Engineer: The target is a FlgD Ig-like domain-containing protein from unclassified Acidobacteriota: MSRIARGGVGRAGAACLLAALVTCGCGPSEVLRVSTLQLGRSLNPDNSVGTHTTRFKPDDTVYLSILSDEPGYGTIAVQWRLNGQVVSEATRDVSYTRDAATEFHLQNSGGFPAGTYRVDVRINGQPAGSREFRVES

The starting nanobody, numbered sequentially along its chain, is: QVQLQESGGGLVQPGGSLRLSCAASGSISSKDLVGWYRQAPGKQREPVAISLNEGRIHYAEPVKGRFTISRDNAQNKVYLQMNSLKPEDTAVYYCWLYRVSSESDSWGQGTQVTVSS

In silico complex, binder last:
């Protein structure tokens, strides 16, 4: 197929192209599976949670990281509930060709109020886990 | 206990508009959360529009751009303006209040909205 125009196209071309094609060209064939849900106050560079906690202050950003050990695709939907009632929700379409961490967060410039919260995760409409946490003043 | 009472529901044709009102029997603090939820026959109650503290608003995706929540704290009222109504908006609409000081919520009795030709 079309080659990237380079001066000496030598050896690096074939091996690099095969590696690049394997890592870049193929989409996943399986629906995403969640291995772990993490909650915390910070994220690591790979989007896993850094500071794990289930207790937050109103001014904290609440991070949810959805870990997947396998390639996969789907629509991830999260619902953030306060005393059982959905008060925020978000969706994200994903297509991962390797293990991944998908981040969602609950944040606003006034804080979310104190109370008992739960975040519910669905993938393609199917339940995929939940986590409880508290926000305390 | 704060009591909530909805009004303004009714029968409307597709493409029409309705304005729902919710009257609270006591004060609504600017820190309290207020909102509208709806329940169609055979379905679970779902969020429609939530007015968070500091005036931030969450709308459910199916109603974005068509519905507008507002609140009048001086009159202890919450409103939902519903435009471009569709048959799938047919439901009982419930007013909701989360009182931050007591970490508790209150619900109205509901008002029926029916969108049909």
């Amino acid at each position: 197929m079309s080659r990237i125009a380079r001066g000496g196209v030598g050896r690096a071309g074939a091996a690099c192209l095969l590696a690049a094609l394997v890592t870049c060209g193929c989409g996943p064939s399986e629906v995403l599976r969640v291995s772990t849900l993490q909650l915390g106050r910070s994220l690591n560079p790979d989007n896993s949670v850094g500071t794990h906690t289930t207790r937050f202050k109103p001014d904290d950003t609440v991070y949810l990281s959805i870990l997947s050990d396998e390639p996969g695709y789907g629509t991830i939907a999260v619902q953030w509930r306060l005393n059982g009632q959905v008060v925020s929700e978000a969706t994200r379409d994903v297509s991962y060709t390797r293990d991944a961490a998908t981040e969602f967060h609950l944040q606003n410039s006034g804080g979310f109020p104190a109370g008992t919260y739960r975040v519910d995760v669905r993938i393609n409409g199917q339940p995929a886990g939940s986590r409880e946490f508290r926000v305390e003043s | 206990q704060v009591q909530l009472q909805e009004s303004g529901g009714g029968l409307v044709q597709p493409g029409g508009s309705l304005r729902l009102s919710c009257a609270a029997s006591g004060s609504i603090s600017s820190k309290d959360l207020v909102g509208w939820y709806r329940q169609a026959p055979g379905k679970q109650r779902e969020p429609v529009a939530i007015s968070l503290n500091e005036g931030r608003i969450h709308y459910a995706e199916p109603v974005k751009g068509r519905f507008t929540i507002s609140r009048d704290n001086a009159q202890n009222k919450v409103y939902l303006q519903m435009n471009s109504l569709k048959p799938e908006d047919t439901a009982v609409y419930y007013c909701w209040l989360y009182r931050v000081s007591s970490e508790s919520d209150s619900w109205g009795q509901g008002t029926q909205v029916t969108v049909s030709s």

Analyst: All structures and outcomes here come from comparing computed models, and none is measured.

Engineer: What happens with N to P at position 53 in the binder's CDR2, plus Y to F at position 98 in CDR3?

Analyst: N53 hydrogen-bonds to the backbone of target G111, while Y98 rests against target L82, N83 and P113 and bonds to the A114 backbone. The variant is predicted to impair binding severely. No reliable pose emerges. Both mutations remove hydrogen-bonding groups, so either could be responsible.

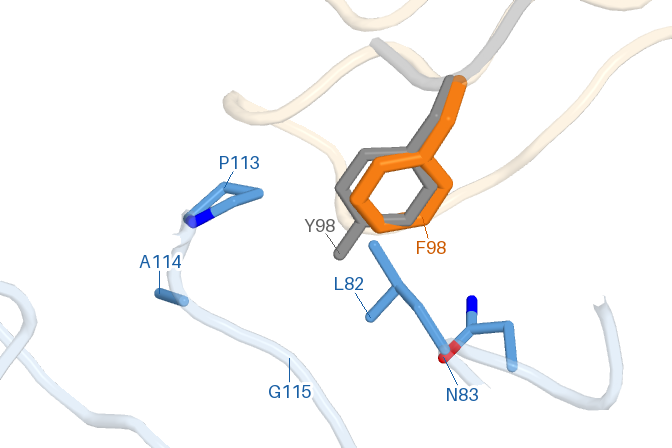
Y to F at position 98, overlaid on the earlier pose near target L82 and A114, with the old side chain gray, the new orange and target residues blue. These views use one predicted model apiece and draw its polar contacts as dashes; the text follows the consensus of the predictions, so the two can differ.

Engineer: What about I to M at position 50 with H to Y at position 58?

Analyst: In CDR2, I50 grazes target V86 and V87, and H58 lies against target S88 and E89. This is expected to be a far weaker binder than the starting reference. Its placement is uncertain, so contacts cannot explain the loss.

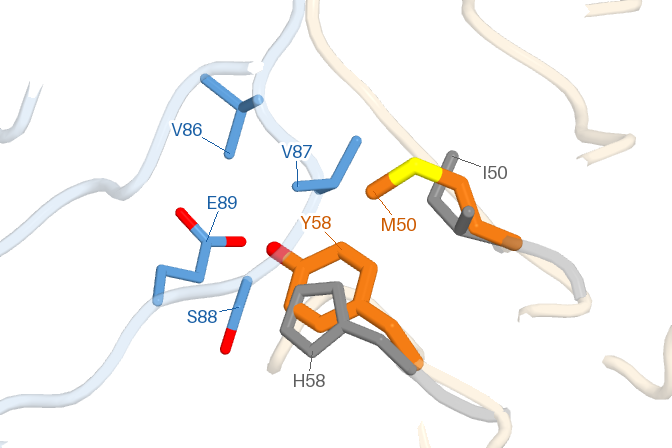
I to M at position 50 and H to Y at position 58, overlaid on the earlier pose by target V86 through E89.

Engineer: And L to D at position 52?

Analyst: L52 in CDR2 touches target F112. The mutation is expected to reduce affinity sharply. The complex has no dependable arrangement, perhaps because burying a charge beside an aromatic ring is costly.

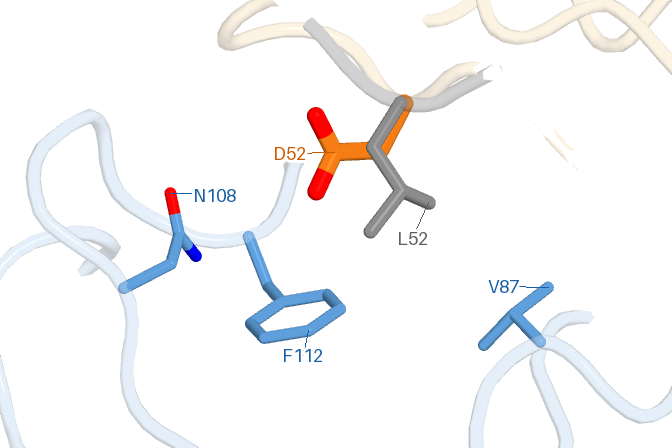
L to D at position 52, overlaid on the earlier pose near target V87 and F112.

Engineer: How about W to Y at position 96 with S to H at position 104?

Analyst: In CDR3, W96 covers target Q85 and V87, while S104 only brushes target N83. Together they are predicted to impair binding greatly, leaving no trustworthy pose. The smaller ring may cover the strand poorly, but neither mutation is isolated.

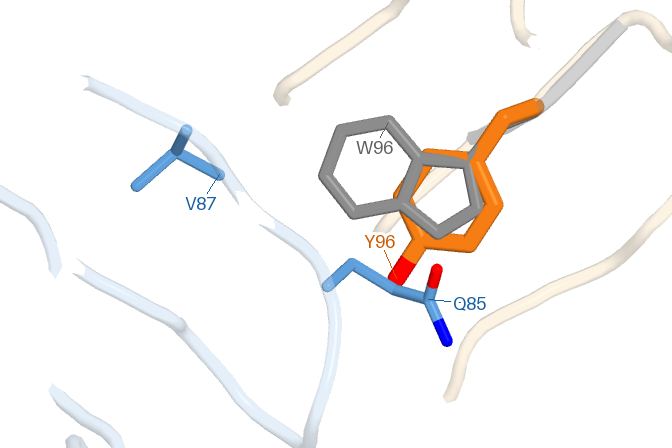
W to Y at position 96, overlaid on the earlier pose beside target Q85 and V87.

Engineer: What of R to T at position 56 with D to N at position 105?

Analyst: R56 in CDR2 leans on target N108, and D105 in CDR3 skims target N83 and Q85. The pair is expected to enhance affinity and becomes the reference. T56 hydrogen-bonds to target N108 and S109, and N105 to the backbone of target N83. Binder I50 gains packing against target V87, while binder Y37 loses it against target Q85. The new bonds plausibly help, though the credit cannot be divided.

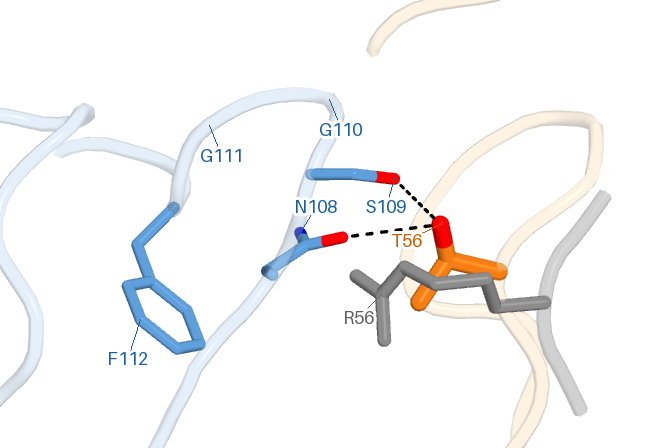
R to T at position 56, near target N108 and S109.

Engineer: And T to V at position 56 with Y to R at position 98?

Analyst: T56 has those bonds to target N108 and S109, and Y98 meets target L82, N83, P113 and A114. A much weaker binder is expected. No pose is convincing, and either the lost hydroxyl at 56 or the charge at 98 might be why.

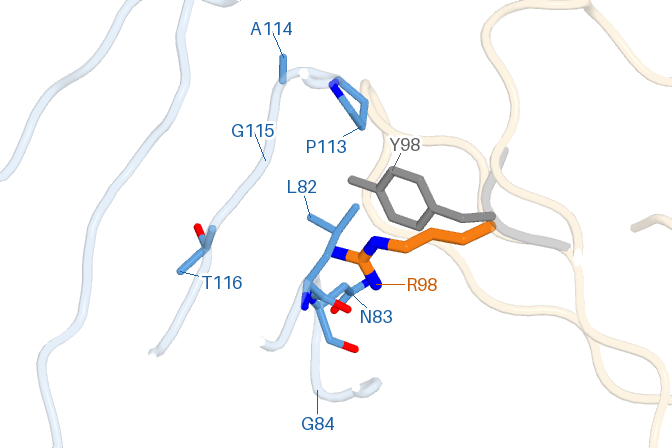
Y to R at position 98, overlaid on the earlier pose near target L82, N83 and P113.

Engineer: What does L to I at position 33 do?

Analyst: L33 in CDR1 sits against target P113. The mutation is predicted to improve binding and is carried forward. I33 keeps that contact, while binder N105 adds packing and hydrogen bonding with target N83. Branching nearer the backbone may subtly reseat the binder.

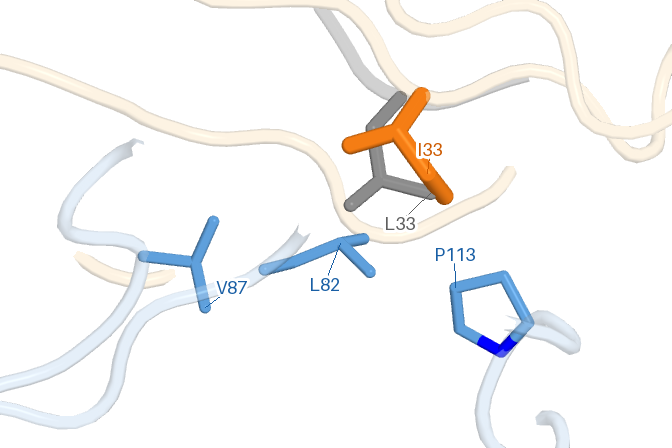
L to I at position 33, near target L82, V87 and P113.

Engineer: And I to V at position 33?

Analyst: I33 touches target P113. Shortening it is expected to reduce affinity, so the reference stands. The binder docks differently, with V33 against target T75, suggesting that in this sequence the smaller residue holds the original pose less well.

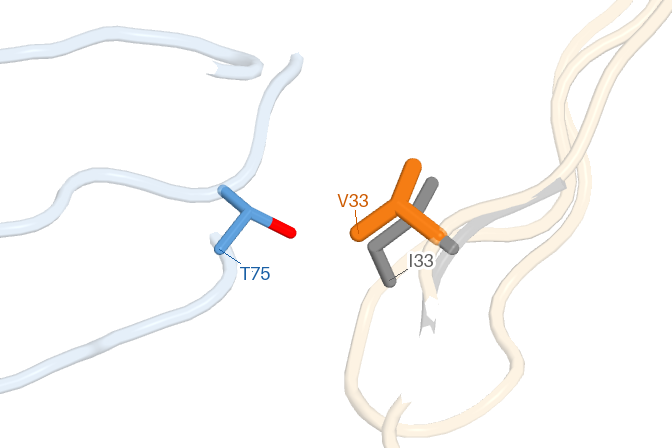
I to V at position 33 near target T75, with the old binder overlaid on the new pose.

Engineer: What about T to F at position 56 with E to D at position 103?

Analyst: T56 bonds to target N108 and S109. E103 in CDR3 forms a salt bridge with target R134, and its backbone bonds to target N83. The variant is predicted to impair binding heavily and lacks a credible pose. Aspartate may fall short of R134, but this pair alone cannot identify the cause.

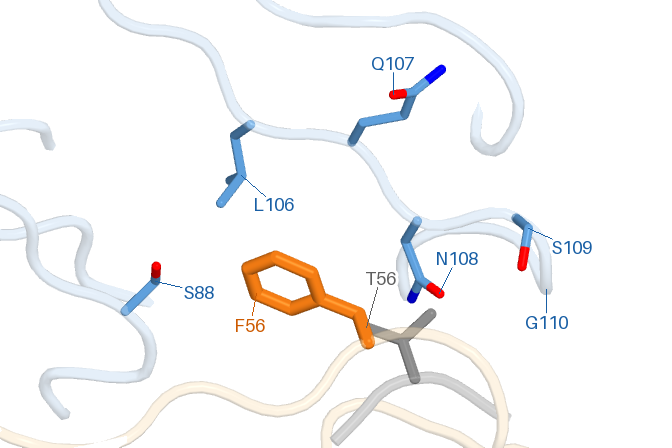
T to F at position 56, near target S88, L106 and N108.

Engineer: How does N to R at position 53 fare?

Analyst: N53 bonds to the backbone of target G110 and G111. This is expected to be a far weaker binder. Its position is unresolved, possibly because arginine is too long to fit against that glycine loop.

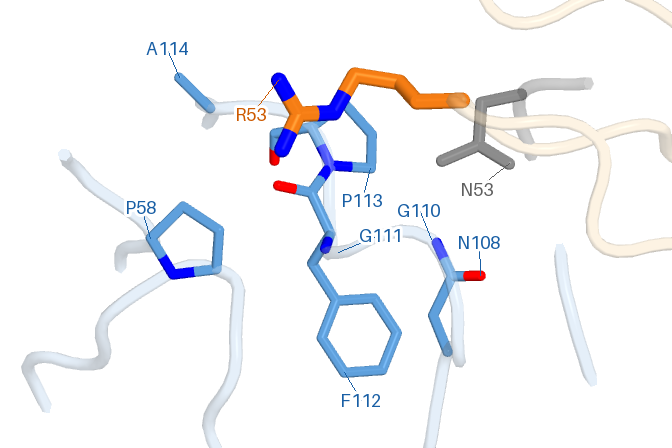
N to R at position 53, overlaid on the earlier pose near target G110 and G111.

Engineer: And Y to N at position 98?

Analyst: Y98 lies on target L82 and N83 and bonds to the A114 backbone. The mutation is expected to reduce affinity greatly, with no reliable docking. Asparagine probably lacks both the surface and the reach of tyrosine.

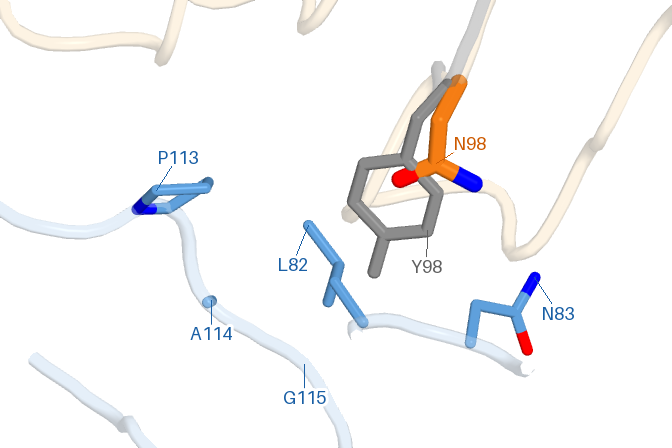
Y to N at position 98, overlaid on the earlier pose near target L82, N83 and A114.

Engineer: What follows from E to L at position 103?

Analyst: E103 pairs with target R134. Leucine is predicted to impair binding severely. No clear pose remains, and losing the salt bridge is the likely reason.

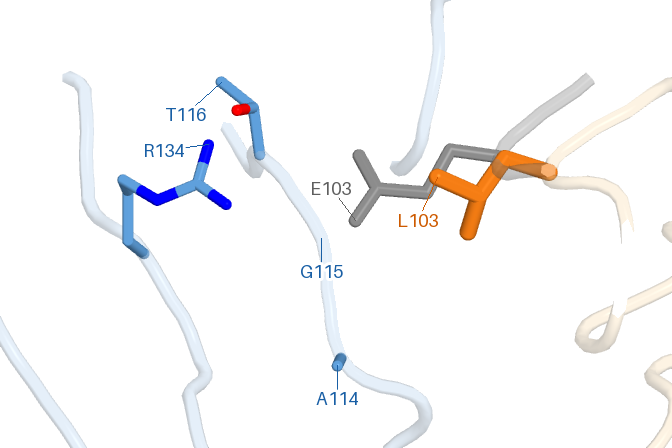
E to L at position 103, near target T116 and R134.

Engineer: And N to G at position 53 with E to R at position 103?

Analyst: N53 holds target G110 and G111, and E103 holds target N83 and R134. A weaker binder than the reference is expected. G53 makes no lasting contact, and R103 puts positive charge beside target R134. Binder Y98 and N105 lose hydrogen bonds, although the backbone of binder L52 gains one to target N108. Repulsion and lost bonding could both contribute.

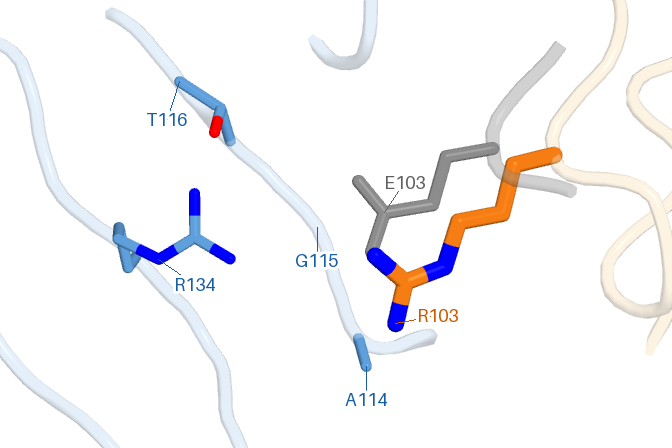
E to R at position 103, near target A114 and R134.

Engineer: What about T to F at position 56 alone?

Analyst: T56 bonds to target N108 and the S109 backbone. The mutation is expected to enhance affinity, making this the reference. F56 spreads across target S88, L106, N108 and F112. Binder L52 trades target N108 for F112 and P113, and binder N53 gains a bond to target N108. Broader packing seems to outweigh threonine's bonds. That implicates D103, alone or in combination, in the earlier paired loss.

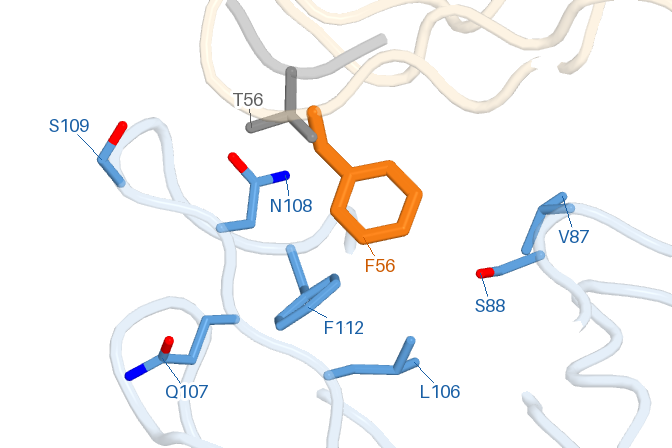
T to F at position 56, among target S88, L106, N108 and F112.

Engineer: And F to R at position 56?

Analyst: F56 covers that patch around target L106 and F112. Restoring arginine is predicted to impair binding substantially. R56 bonds to target S88 and the Q107 backbone and touches N108, but binder L52 loses target F112 and P113, and binder N53 stops packing against target G110. Polar bonds apparently cannot replace the ring's packing.

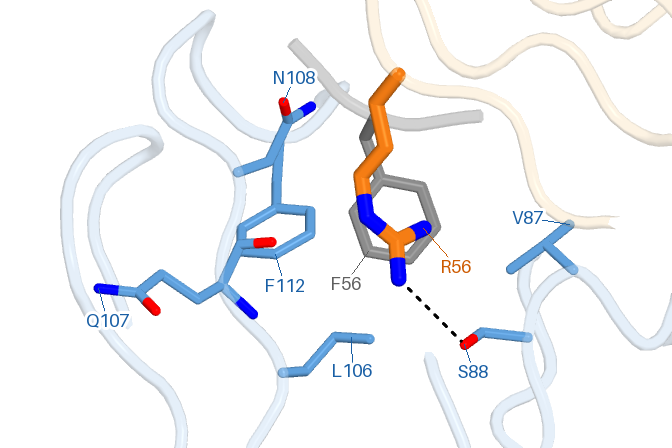
F to R at position 56, near target S88, Q107 and N108.

Engineer: How about N to M at position 105?

Analyst: N105 bonds to the backbone of target N83. The variant is expected to be a much weaker binder. M105 rests on target Q85 instead, and binder L52 loses target V87. Methionine's inability to donate that hydrogen bond probably matters.

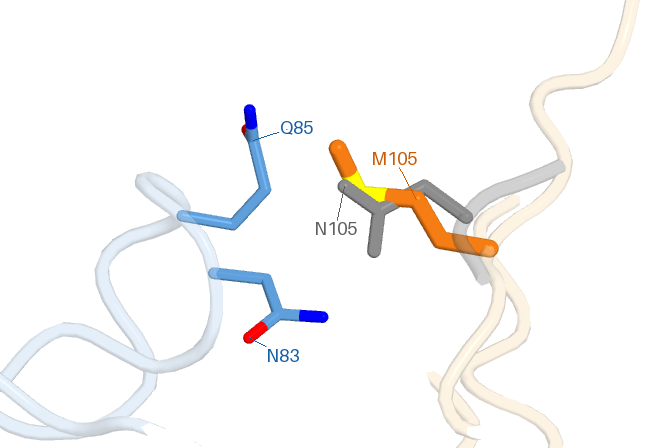
N to M at position 105, beside target N83 and Q85.

Engineer: What does I to V at position 33 do in the current reference?

Analyst: I33 contacts target P113. Here the mutation is predicted to improve binding, and it is kept. V33 touches both target L82 and P113, and binder H58 gains a bond to the backbone of target E89. Only F56 distinguishes this from the earlier valine variant, so the ring may steady the pose enough for valine to settle in.

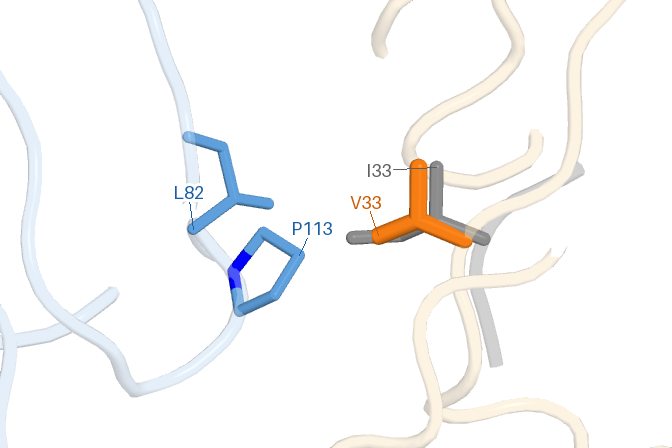
I to V at position 33, beside target L82 and P113.

Engineer: Which design is best overall?

Analyst: The one carrying V33, F56 and N105, expected to be a far stronger binder than the start: QVQLQESGGGLVQPGGSLRLSCAASGSISSKDVVGWYRQAPGKQREPVAISLNEGFIHYAEPVKGRFTISRDNAQNKVYLQMNSLKPEDTAVYYCWLYRVSSESNSWGQGTQVTVSS

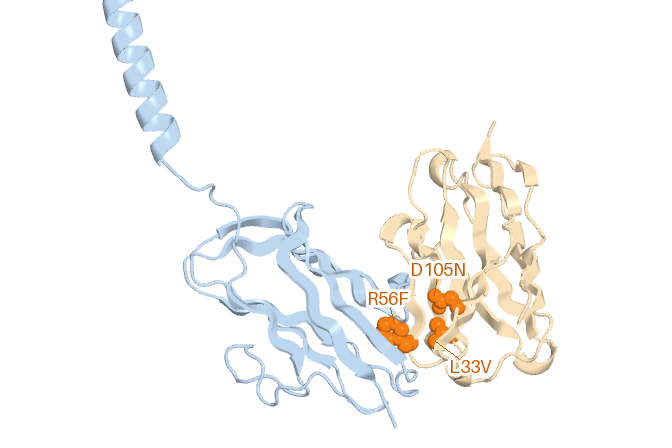
The final complex, with the target pale blue, the binder pale orange and side chains differing from the start as orange spheres.

Engineer: What does this target want from a binder?

Analyst: The predictions favor nonpolar packing around target L82, V87, L106, F112 and P113, supplied by the binder's aromatic F56, W96 and Y98, its L52, and a branched residue at 33, preferably valine when F56 is present. Binder Y37, P47, I50, H58 and W107 line the target strand from Q85 to E89.

They also favor specific polar partners: binder N53 for the target's glycine loop, N105 for target N83, and E103 for target R134. They disfavor aspartate at binder position 52, arginine at 53 or 56, a small polar residue at 98, and nonpolar replacements at 103 or 105. Evidence at 50, 58, 96 and 104 is less certain, since those positions change only in pairs.